# Side-chain swaps in a nanobody designed against ribonuclease VapC

The target is ribonuclease VapC from an unclassified Gemmatimonadota bacterium.

Target sequence: MGPRILVDTGAWLAVFHRRDQYHDPAAAELRRLRAARTPLVVTNLVLAELHLHLVHGLGPARAADHLETLKSDPLIEEVFADQDLQAAALADWIRRFDDQAFTFTDAVSFALMRARRIPAAFTFDRHFSVAGFRMVPAGRR

Starting nanobody: EVQLVESGGGLVQAGGSLRLSCVASGISSISDWMAWYRQPPGNERDWVATILDDITDYADSVKGRFTVSRDNAKNTLYLQMNSLEPEDTATYYCWDYDNIIWGQGTLVTVSS

The predicted pose of the binder on its target:
């Protein structure tokens, strides 16, 4: 079993929206991760953000279908942001990197990645690299 | 106070080698989960290599040329860089996942 990969909101949005500027690399990366049977991790905060965006972009019925698919996928572990993760997010990320506009959702993801020793995230958000985590797919330049 | 200080950067011809060091101070032992990143001029910081305990992993662009290693007795992380290319020109940073701190960086310039 390979190392786990955290998936952020923007990566899921890129996968589900064909017109997203990152759709093609996101779809390719998801296929690669699934072919390798890489365990994926999401937080409940990411799923909440994702659902909000999908409701506005696709409508409530299709948004619910996507959420149910993700929640039922055996490759995807949903982790609930408990009080310890939230406290670490505030202390170790938001307050320590006070020159960065980290969202609470991102900071909880950073705290989770550190606690579970997850080295990389499927994301297009540069904040993950600033927070010291590898971004997949590999950068383009 | 916890600090990471990189050294060993400099100017080198293409095909050459350098060894970077990252010395940790202000902590009792170097973390078992550390990484090297690099920031090419005018570009974003990119992942280079990670070490967790004895398991190493590398970016595709450096596999087979770079080796990350650790000397616990010296509280030092190393990056051995062989067969250097002009595209390896960057400021190299070490990162400590456990202490959540970056080093200050060391500049590597590879000339053709």
């Amino acid at each position: 079993m390979g190392p786990r990969i955290l998936v952020d909101t923007g990566a899921w949005l890129a996968v589900f929206h064909r017109r997203d500027q990152y759709h093609d690399p996101a779809a390719a990366e998801l296929r690669r991760l699934r072919a390798a049977r890489t365990p994926l991790v999401v937080t409940n905060l990411v799923l909440a953000e994702l659902h909000l965006h999908l409701v506005h972009g696709l409508g409530p019925a299709r948004a619910a279908d996507h959420l149910e698919t993700l929640k039922s996928d055996p490759l995807i572990e949903e982790v609930f942001a408990d009080q310890d993760l939230q406290a670490a997010a505030l202390a170790d990320w938001i307050r320590r990197f006070d020159d960065q506009a980290f969202t609470f959702t991102d900071a909880v993801s950073f705290a989770l990645m550190r606690a579970r020793r997850i080295p990389a995230a499927f994301t297009f958000d540069r904040h993950f690299s600033v927070a010291g985590f590898r971004m997949v797919p590999a950068g383009r330049r | 106070e916890v600090q990471l200080v990189e050294s060993g950067g400099g100017l080198v011809q293409a095909g050459g080698s350098l060894r970077l060091s990252c010395v940790a101070s202000g902590i009792s032992s170097i973390s078992d989960w550390m990484a090297w990143y690099r920031q090419p001029p005018g570009n974003e910081r990119d992942w280079v290599a990670t070490i967790l305990d004895d398991i190493t992993d590398y970016a595709d662009s450096v596999k087979g040329r770079f080796t990350v290693s650790r000397d616990n007795a010296k509280n030092t992380l190393y990056l051995q860089m062989n067969s250097l290319e002009p595209e390896d020109t960057a400021t190299y940073y070490c990162w400590d996942y456990d202490n959540i701190i970056w080093g200050q960086g060391t500049l590597v310039t590879v000339s053709s």

All structures and binding effects described here are computed predictions that only experiments could confirm.

## CDR3 and the end of CDR2

Step 1 combines A59R in CDR2 with D98E and I100G in CDR3 (numbering is sequential along each chain). In the starting nanobody, Ala59 has no steady partner, Asp98 makes a backbone hydrogen bond to target Arg114, and Ile100 lies against target Asp92, Trp93, Arg96, Phe97 and Arg114, with a backbone hydrogen bond to Arg96.

The variant ranks better and becomes the incumbent, the design on which further swaps are made. Glu98 forms a salt bridge with target Arg117, Arg59 grazes target Arg141, and Gly100 keeps only the backbone bond. The pose also shifts: binder Trp33 trades target Ile118 for Phe133, while binder Tyr37 moves its packing from Gly132 to Phe97 and a hydrogen bond from the backbone of Phe133 to that of Val130. A longer acid and less bulk may let the loop settle differently, but no single swap can be credited.

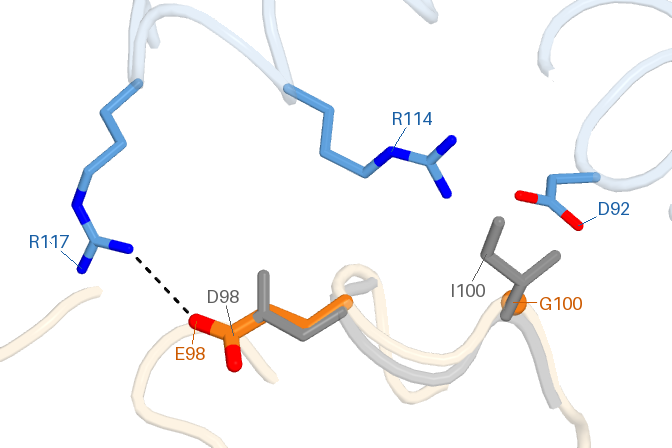
I100G and D98E near target Asp92, Arg114 and Arg117, with the old binder laid onto the new pose (old side chains gray, new ones orange, target residues blue). Each close-up shows one of several predicted models, with close polar atoms joined by dashes; the discussion ignores those that don't recur across predictions.

Step 2, G100E, puts an acid where the incumbent's glycine bonds through its backbone to target Arg96. The swap is expected to reduce affinity sharply, so glycine stays. No reliable pose emerges; glutamate may be too large here, or repelled by target Asp92.

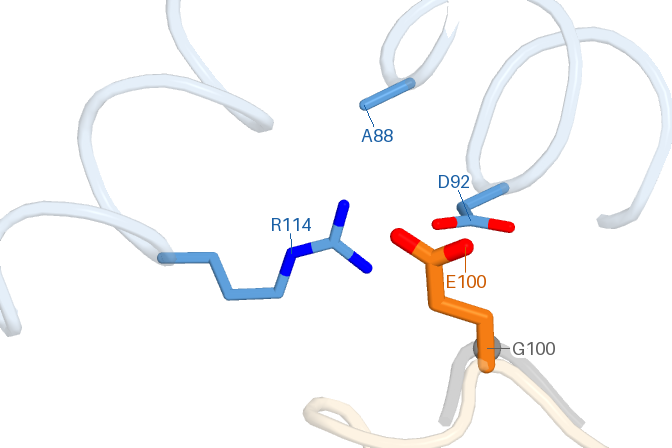
G100E laid onto the incumbent's pose, with target Ala88, Asp92 and Arg114.

## CDR1 and CDR2 beside target Arg141 and Arg117

Step 3 is Y58R, at a CDR2 tyrosine whose backbone hydrogen-bonds to target Arg141. The ranking is essentially unchanged, and Tyr58 is retained. Arginine makes the same bond, as might be expected of a contact that does not use the side chain.

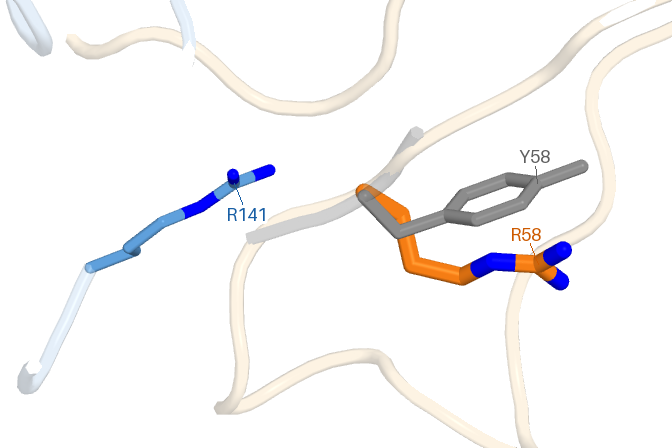
Y58R beside target Arg141.

Step 4 brings together D32W, D53E and R59Q. Binder Asp32 in CDR1 and Asp53 in CDR2 both form salt bridges with target Arg117, and Arg59 lightly touches target Arg141. By the model, this variant is far less likely to bind, and it is dropped. It cannot be placed with confidence. Disturbing the acids around Arg117 is a plausible cause, though this step does not separate the swaps.

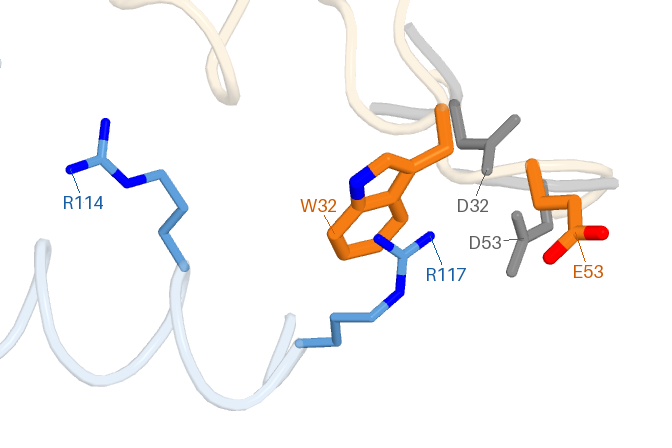
D32W and D53E laid onto the incumbent's pose, with target Arg114 and Arg117.

## The loops facing target Asp92, Trp93 and Arg117

Step 5, N99R, changes a CDR3 asparagine that has no steady target contact in the incumbent. It is expected to enhance affinity and is carried forward. Arg99 only brushes target Asp92. Attraction between their opposite charges may help, but so slight a contact does not fully explain the gain.

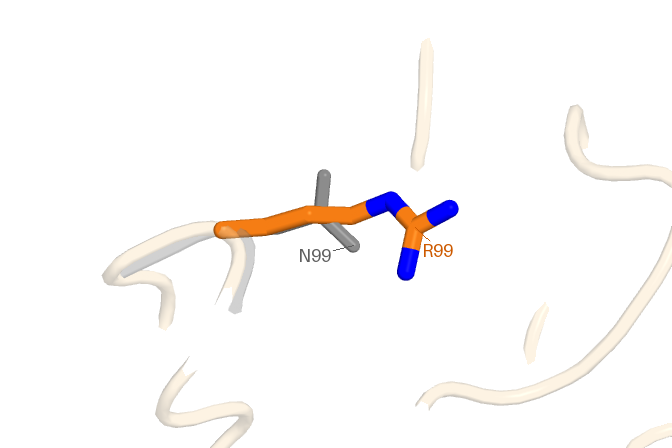
N99R, with no target residue close enough to be drawn.

Step 6 makes D53E alone, lengthening an acid that pairs with target Arg117. The design ranks worse, and Asp53 stays. Glutamate still forms the salt bridge, so the contacts do not account for the loss; the longer, more flexible chain may be costlier to hold in place.

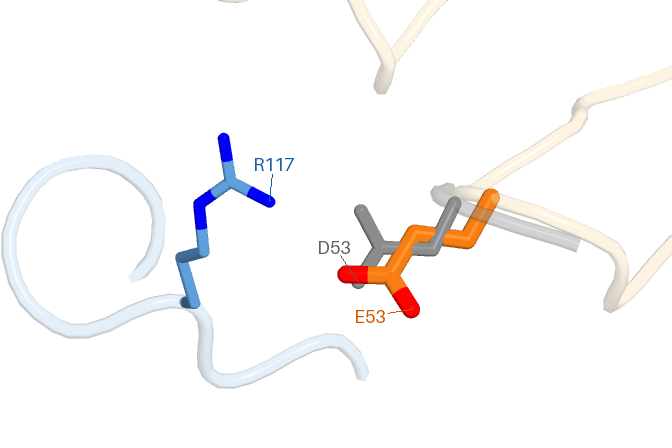
D53E beside target Arg117.

Step 7 is Y97W. This CDR3 tyrosine rests on target Trp93 and Phe133, hydrogen-bonds to the backbone of Gly132, and bonds through its own backbone to Arg114. A large drop in affinity is predicted, and the swap is discarded. The variant has no dependable pose. Tryptophan is bulkier and lacks the hydroxyl, so it probably cannot reproduce tyrosine's combination of fit and hydrogen bonding.

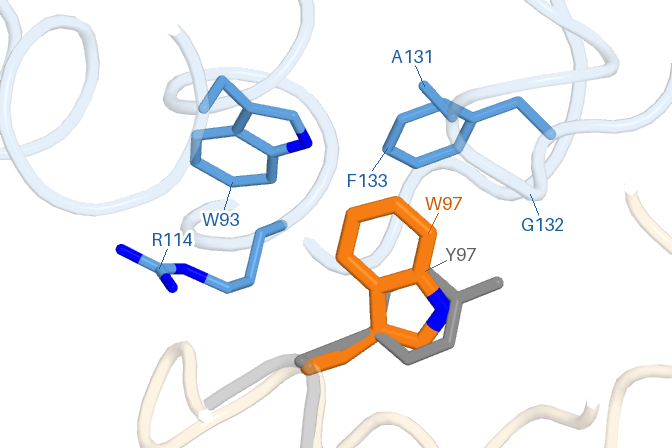
Y97W among target Trp93, Arg114, Ala131, Gly132 and Phe133.

Step 8 combines L52D, D53G and E98D. In the incumbent, Leu52 skims target Arg117 and Pro119, Asp53 pairs with Arg117, and Glu98 now only grazes Arg114. The combination ranks far worse and is not kept. No convincing complex is predicted. Losing the Asp53 salt bridge may contribute, and a new acid next door apparently does not rescue the design.

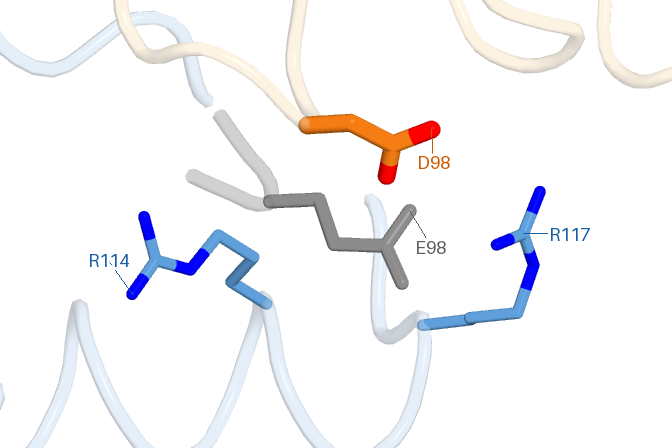
E98D with target Arg114 and Arg117.

## Binder acids opposite target Arg141 and Arg117

Step 9, D57Q, puts a neutral amide in place of a CDR2 aspartate that forms a salt bridge with target Arg141. Binding becomes much less likely, by the model, and the incumbent stands. With the pose unresolved, a reasonable inference is that glutamine gives up the charge pair and supplies nothing in its place.

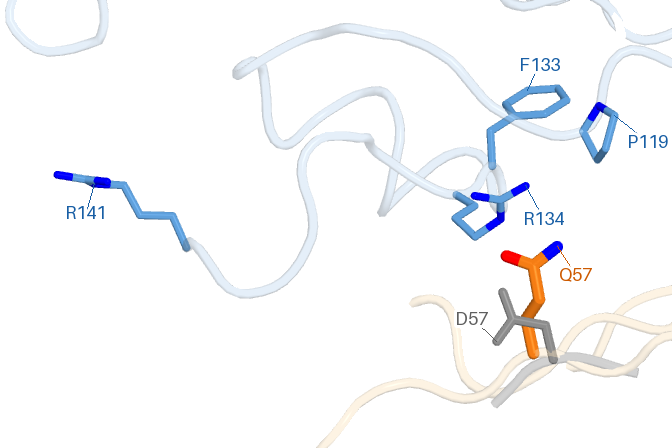
D57Q with target Pro119, Phe133, Arg134 and Arg141.

Step 10 makes D32W by itself, replacing the CDR1 acid paired with target Arg117. It ranks far worse, so Asp32 remains. The model finds no trustworthy pose, perhaps through lost charge, added bulk or both. This swap alone could have been enough to produce the result of step 4.

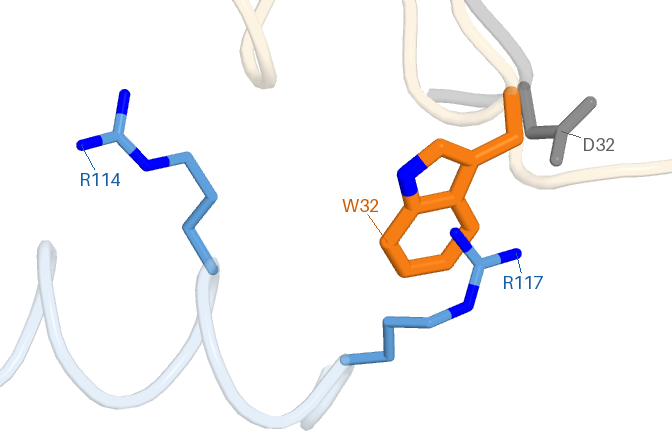
D32W laid onto the incumbent's pose, with target Arg114 and Arg117.

## Loop positions at the rim of the interface

Step 11 introduces L52Y, E98F and G100L. Binder Leu52 has light contact with target Arg117 and Pro119, as Glu98 does with Arg114, and Gly100 holds its backbone bond to Arg96. These swaps are expected to reduce affinity greatly, and none is adopted. The binding geometry is uncertain. The larger side chains may crowd the interface, and phenylalanine removes an acid from an arginine-rich area.

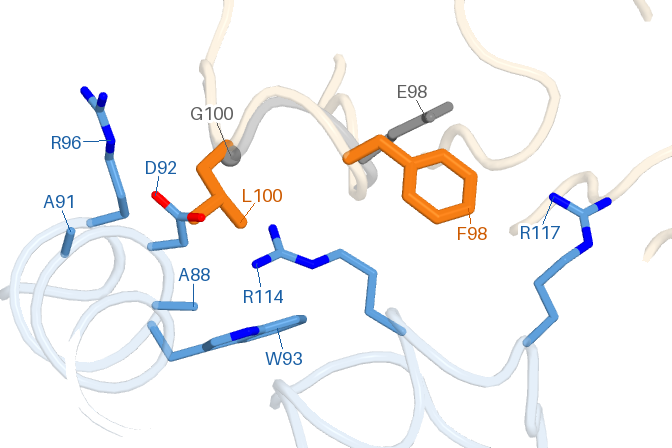
G100L and E98F laid onto the incumbent's pose, with target residues including Asp92, Trp93, Arg96, Arg114 and Arg117.

Step 12 is I101D, at a CDR3 isoleucine that just reaches target Arg96. The variant ranks far worse and is set aside. It yields no reliable pose, and the faint original contact does not explain so large an effect. Isoleucine may support the shape of the loop in a way that aspartate cannot.

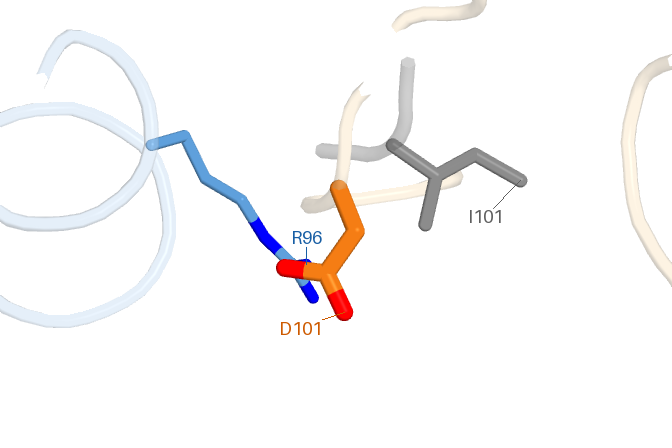
I101D laid onto the incumbent's pose, with target Arg96.

Step 13 joins Y58D, R59F and I101V. Binder Tyr58 and Arg59 both graze target Arg141 at this stage, and Ile101 grazes Arg96. The model finds the variant less likely to bind, leaving the incumbent in place. Asp58 has no steady partner, Phe59 lies against Arg141, and Val101 keeps the light touch on Arg96. Elsewhere, binder Trp47 loses its packing with Arg141, while binder Asp57 gains a salt bridge to target Arg134. The rearrangement around Arg141 may be a poor trade, but the swaps cannot be judged separately.

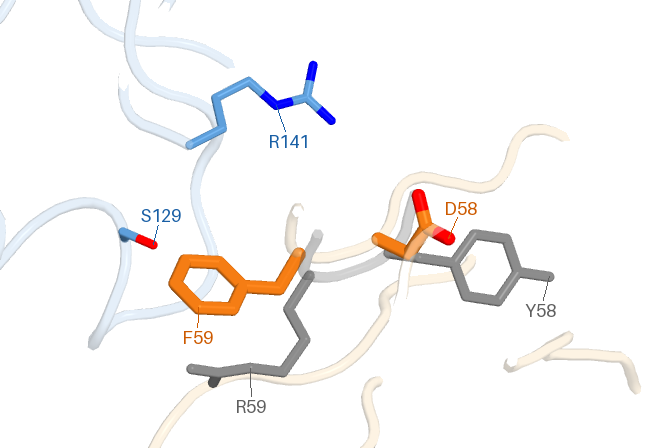
R59F and Y58D with target Ser129 and Arg141.

Step 14 comprises D32G, D53R and R99Y. Both binder aspartates pair with target Arg117, and Arg99 brushes target Asp92. Predicted affinity falls steeply, and the swaps are dropped. No pose can be assigned with confidence. Removing both acids and setting a positive charge beside Arg117 is the likeliest cause, although the share of R99Y is unknown.

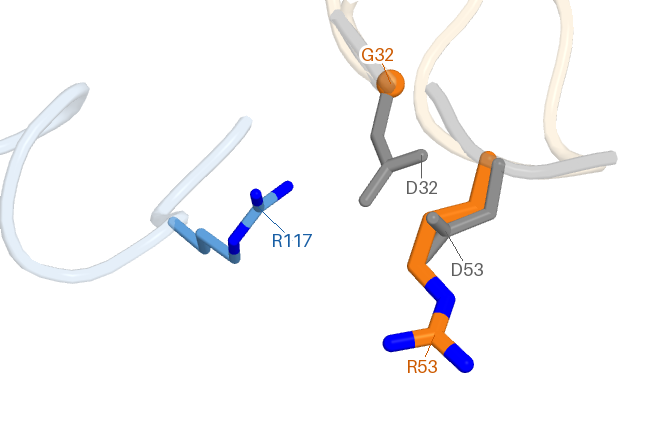
D53R and D32G beside target Arg117.

## CDR3 against the target helix at Asp92 and Arg96

Step 15, G100D, places a short acid at the binder glycine whose backbone bonds to target Arg96. It ranks far worse and is not retained. As with glutamate, the complex is poorly defined, suggesting that an acid of either length fits badly near target Asp92.

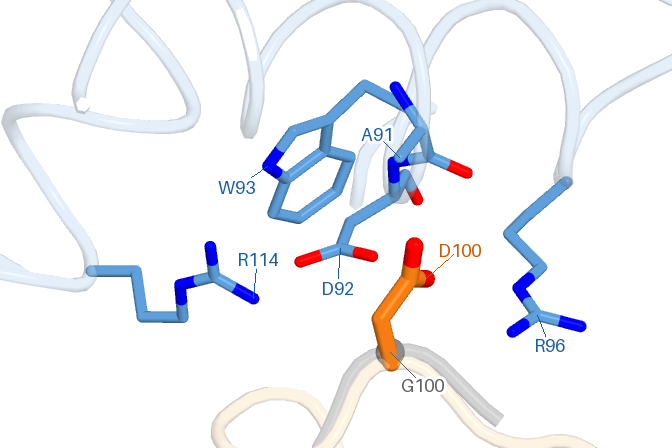
G100D laid onto the incumbent's pose, with target Ala91, Asp92, Trp93, Arg96 and Arg114.

Step 16, G100A, adds a methyl group to the same glycine, whose only contact is that bond to Arg96. By the model the variant is more likely to bind, and it becomes the incumbent. Ala100 preserves the bond and nestles against target Asp92, while binder Tyr97 gains a hydrogen bond to the backbone of target Ala131. A methyl probably fills a small space without adding charge, and may also stiffen the loop.

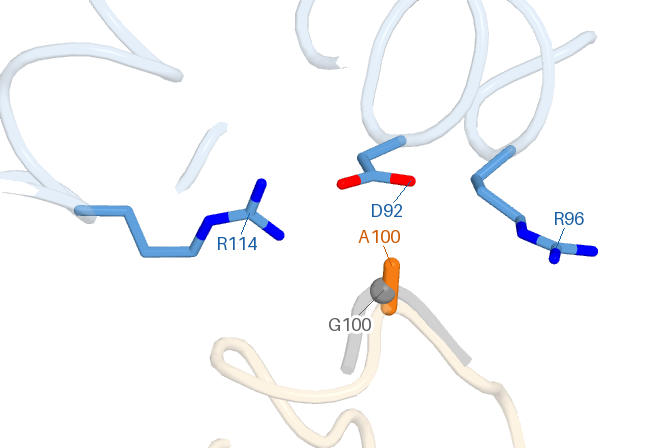
G100A with target Asp92, Arg96 and Arg114.

## CDR2 and the target's C-terminal region

Step 17 is D57Y, replacing the binder aspartate paired with target Arg141. The variant ranks about the same, so the incumbent keeps Asp57. Tyrosine loses the salt bridge but lies against target Pro119, Phe133 and Arg134 and hydrogen-bonds to the backbone of Gly132. Binder Arg45 gains packing with target Asp99, and Tyr97 exchanges its Ala131 bond for packing against Gly132. The ring's contacts seem to offset the lost charge pair, which glutamine presumably could not do.

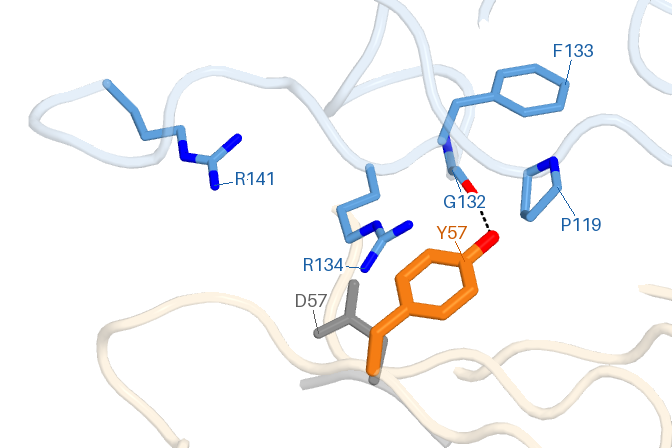
D57Y with target Pro119, Gly132, Phe133, Arg134 and Arg141.

## The whole interface

The best design is the one from step 16. It carries A59R, D98E, N99R and I100A, the last reached by way of glycine, and ranks far better than the starting nanobody.

Final nanobody: EVQLVESGGGLVQAGGSLRLSCVASGISSISDWMAWYRQPPGNERDWVATILDDITDYRDSVKGRFTVSRDNAKNTLYLQMNSLEPEDTATYYCWDYERAIWGQGTLVTVSS

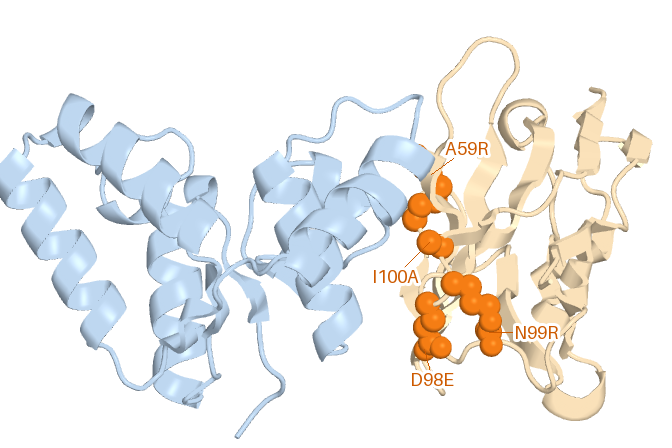
The final complex, with the target pale blue, the binder pale orange and side chains that differ from the start as orange spheres.

The final interface is predicted with confidence and has an aromatic core. Binder Trp33 lies against target Met113, Arg114, Arg117, Pro119 and Phe133, while binder Tyr37, Trp95 and Trp102 gather around target Phe97. Binder Tyr97 links target Trp93 to the backbone of Ala131 and Gly132. It is the only one of these aromatics varied, and the predictions strongly prefer tyrosine to tryptophan.

Around that core, the predictions favor acids facing the target's arginines. Binder Asp32, Asp53 and Glu98 converge on Arg117, with aspartate preferred over glutamate at position 53. Position 57 accepts either an aspartate that pairs with Arg141 or a tyrosine that finds packing of its own, but not glutamine.

In CDR3, the predictions favor arginine over asparagine at 99 and a small, neutral residue at 100, with alanine ahead of glycine; both positions lie near target Asp92. They argue against an acid at 100, aspartate at 101, tryptophan at 32, and combinations that strip away the acids around target Arg117.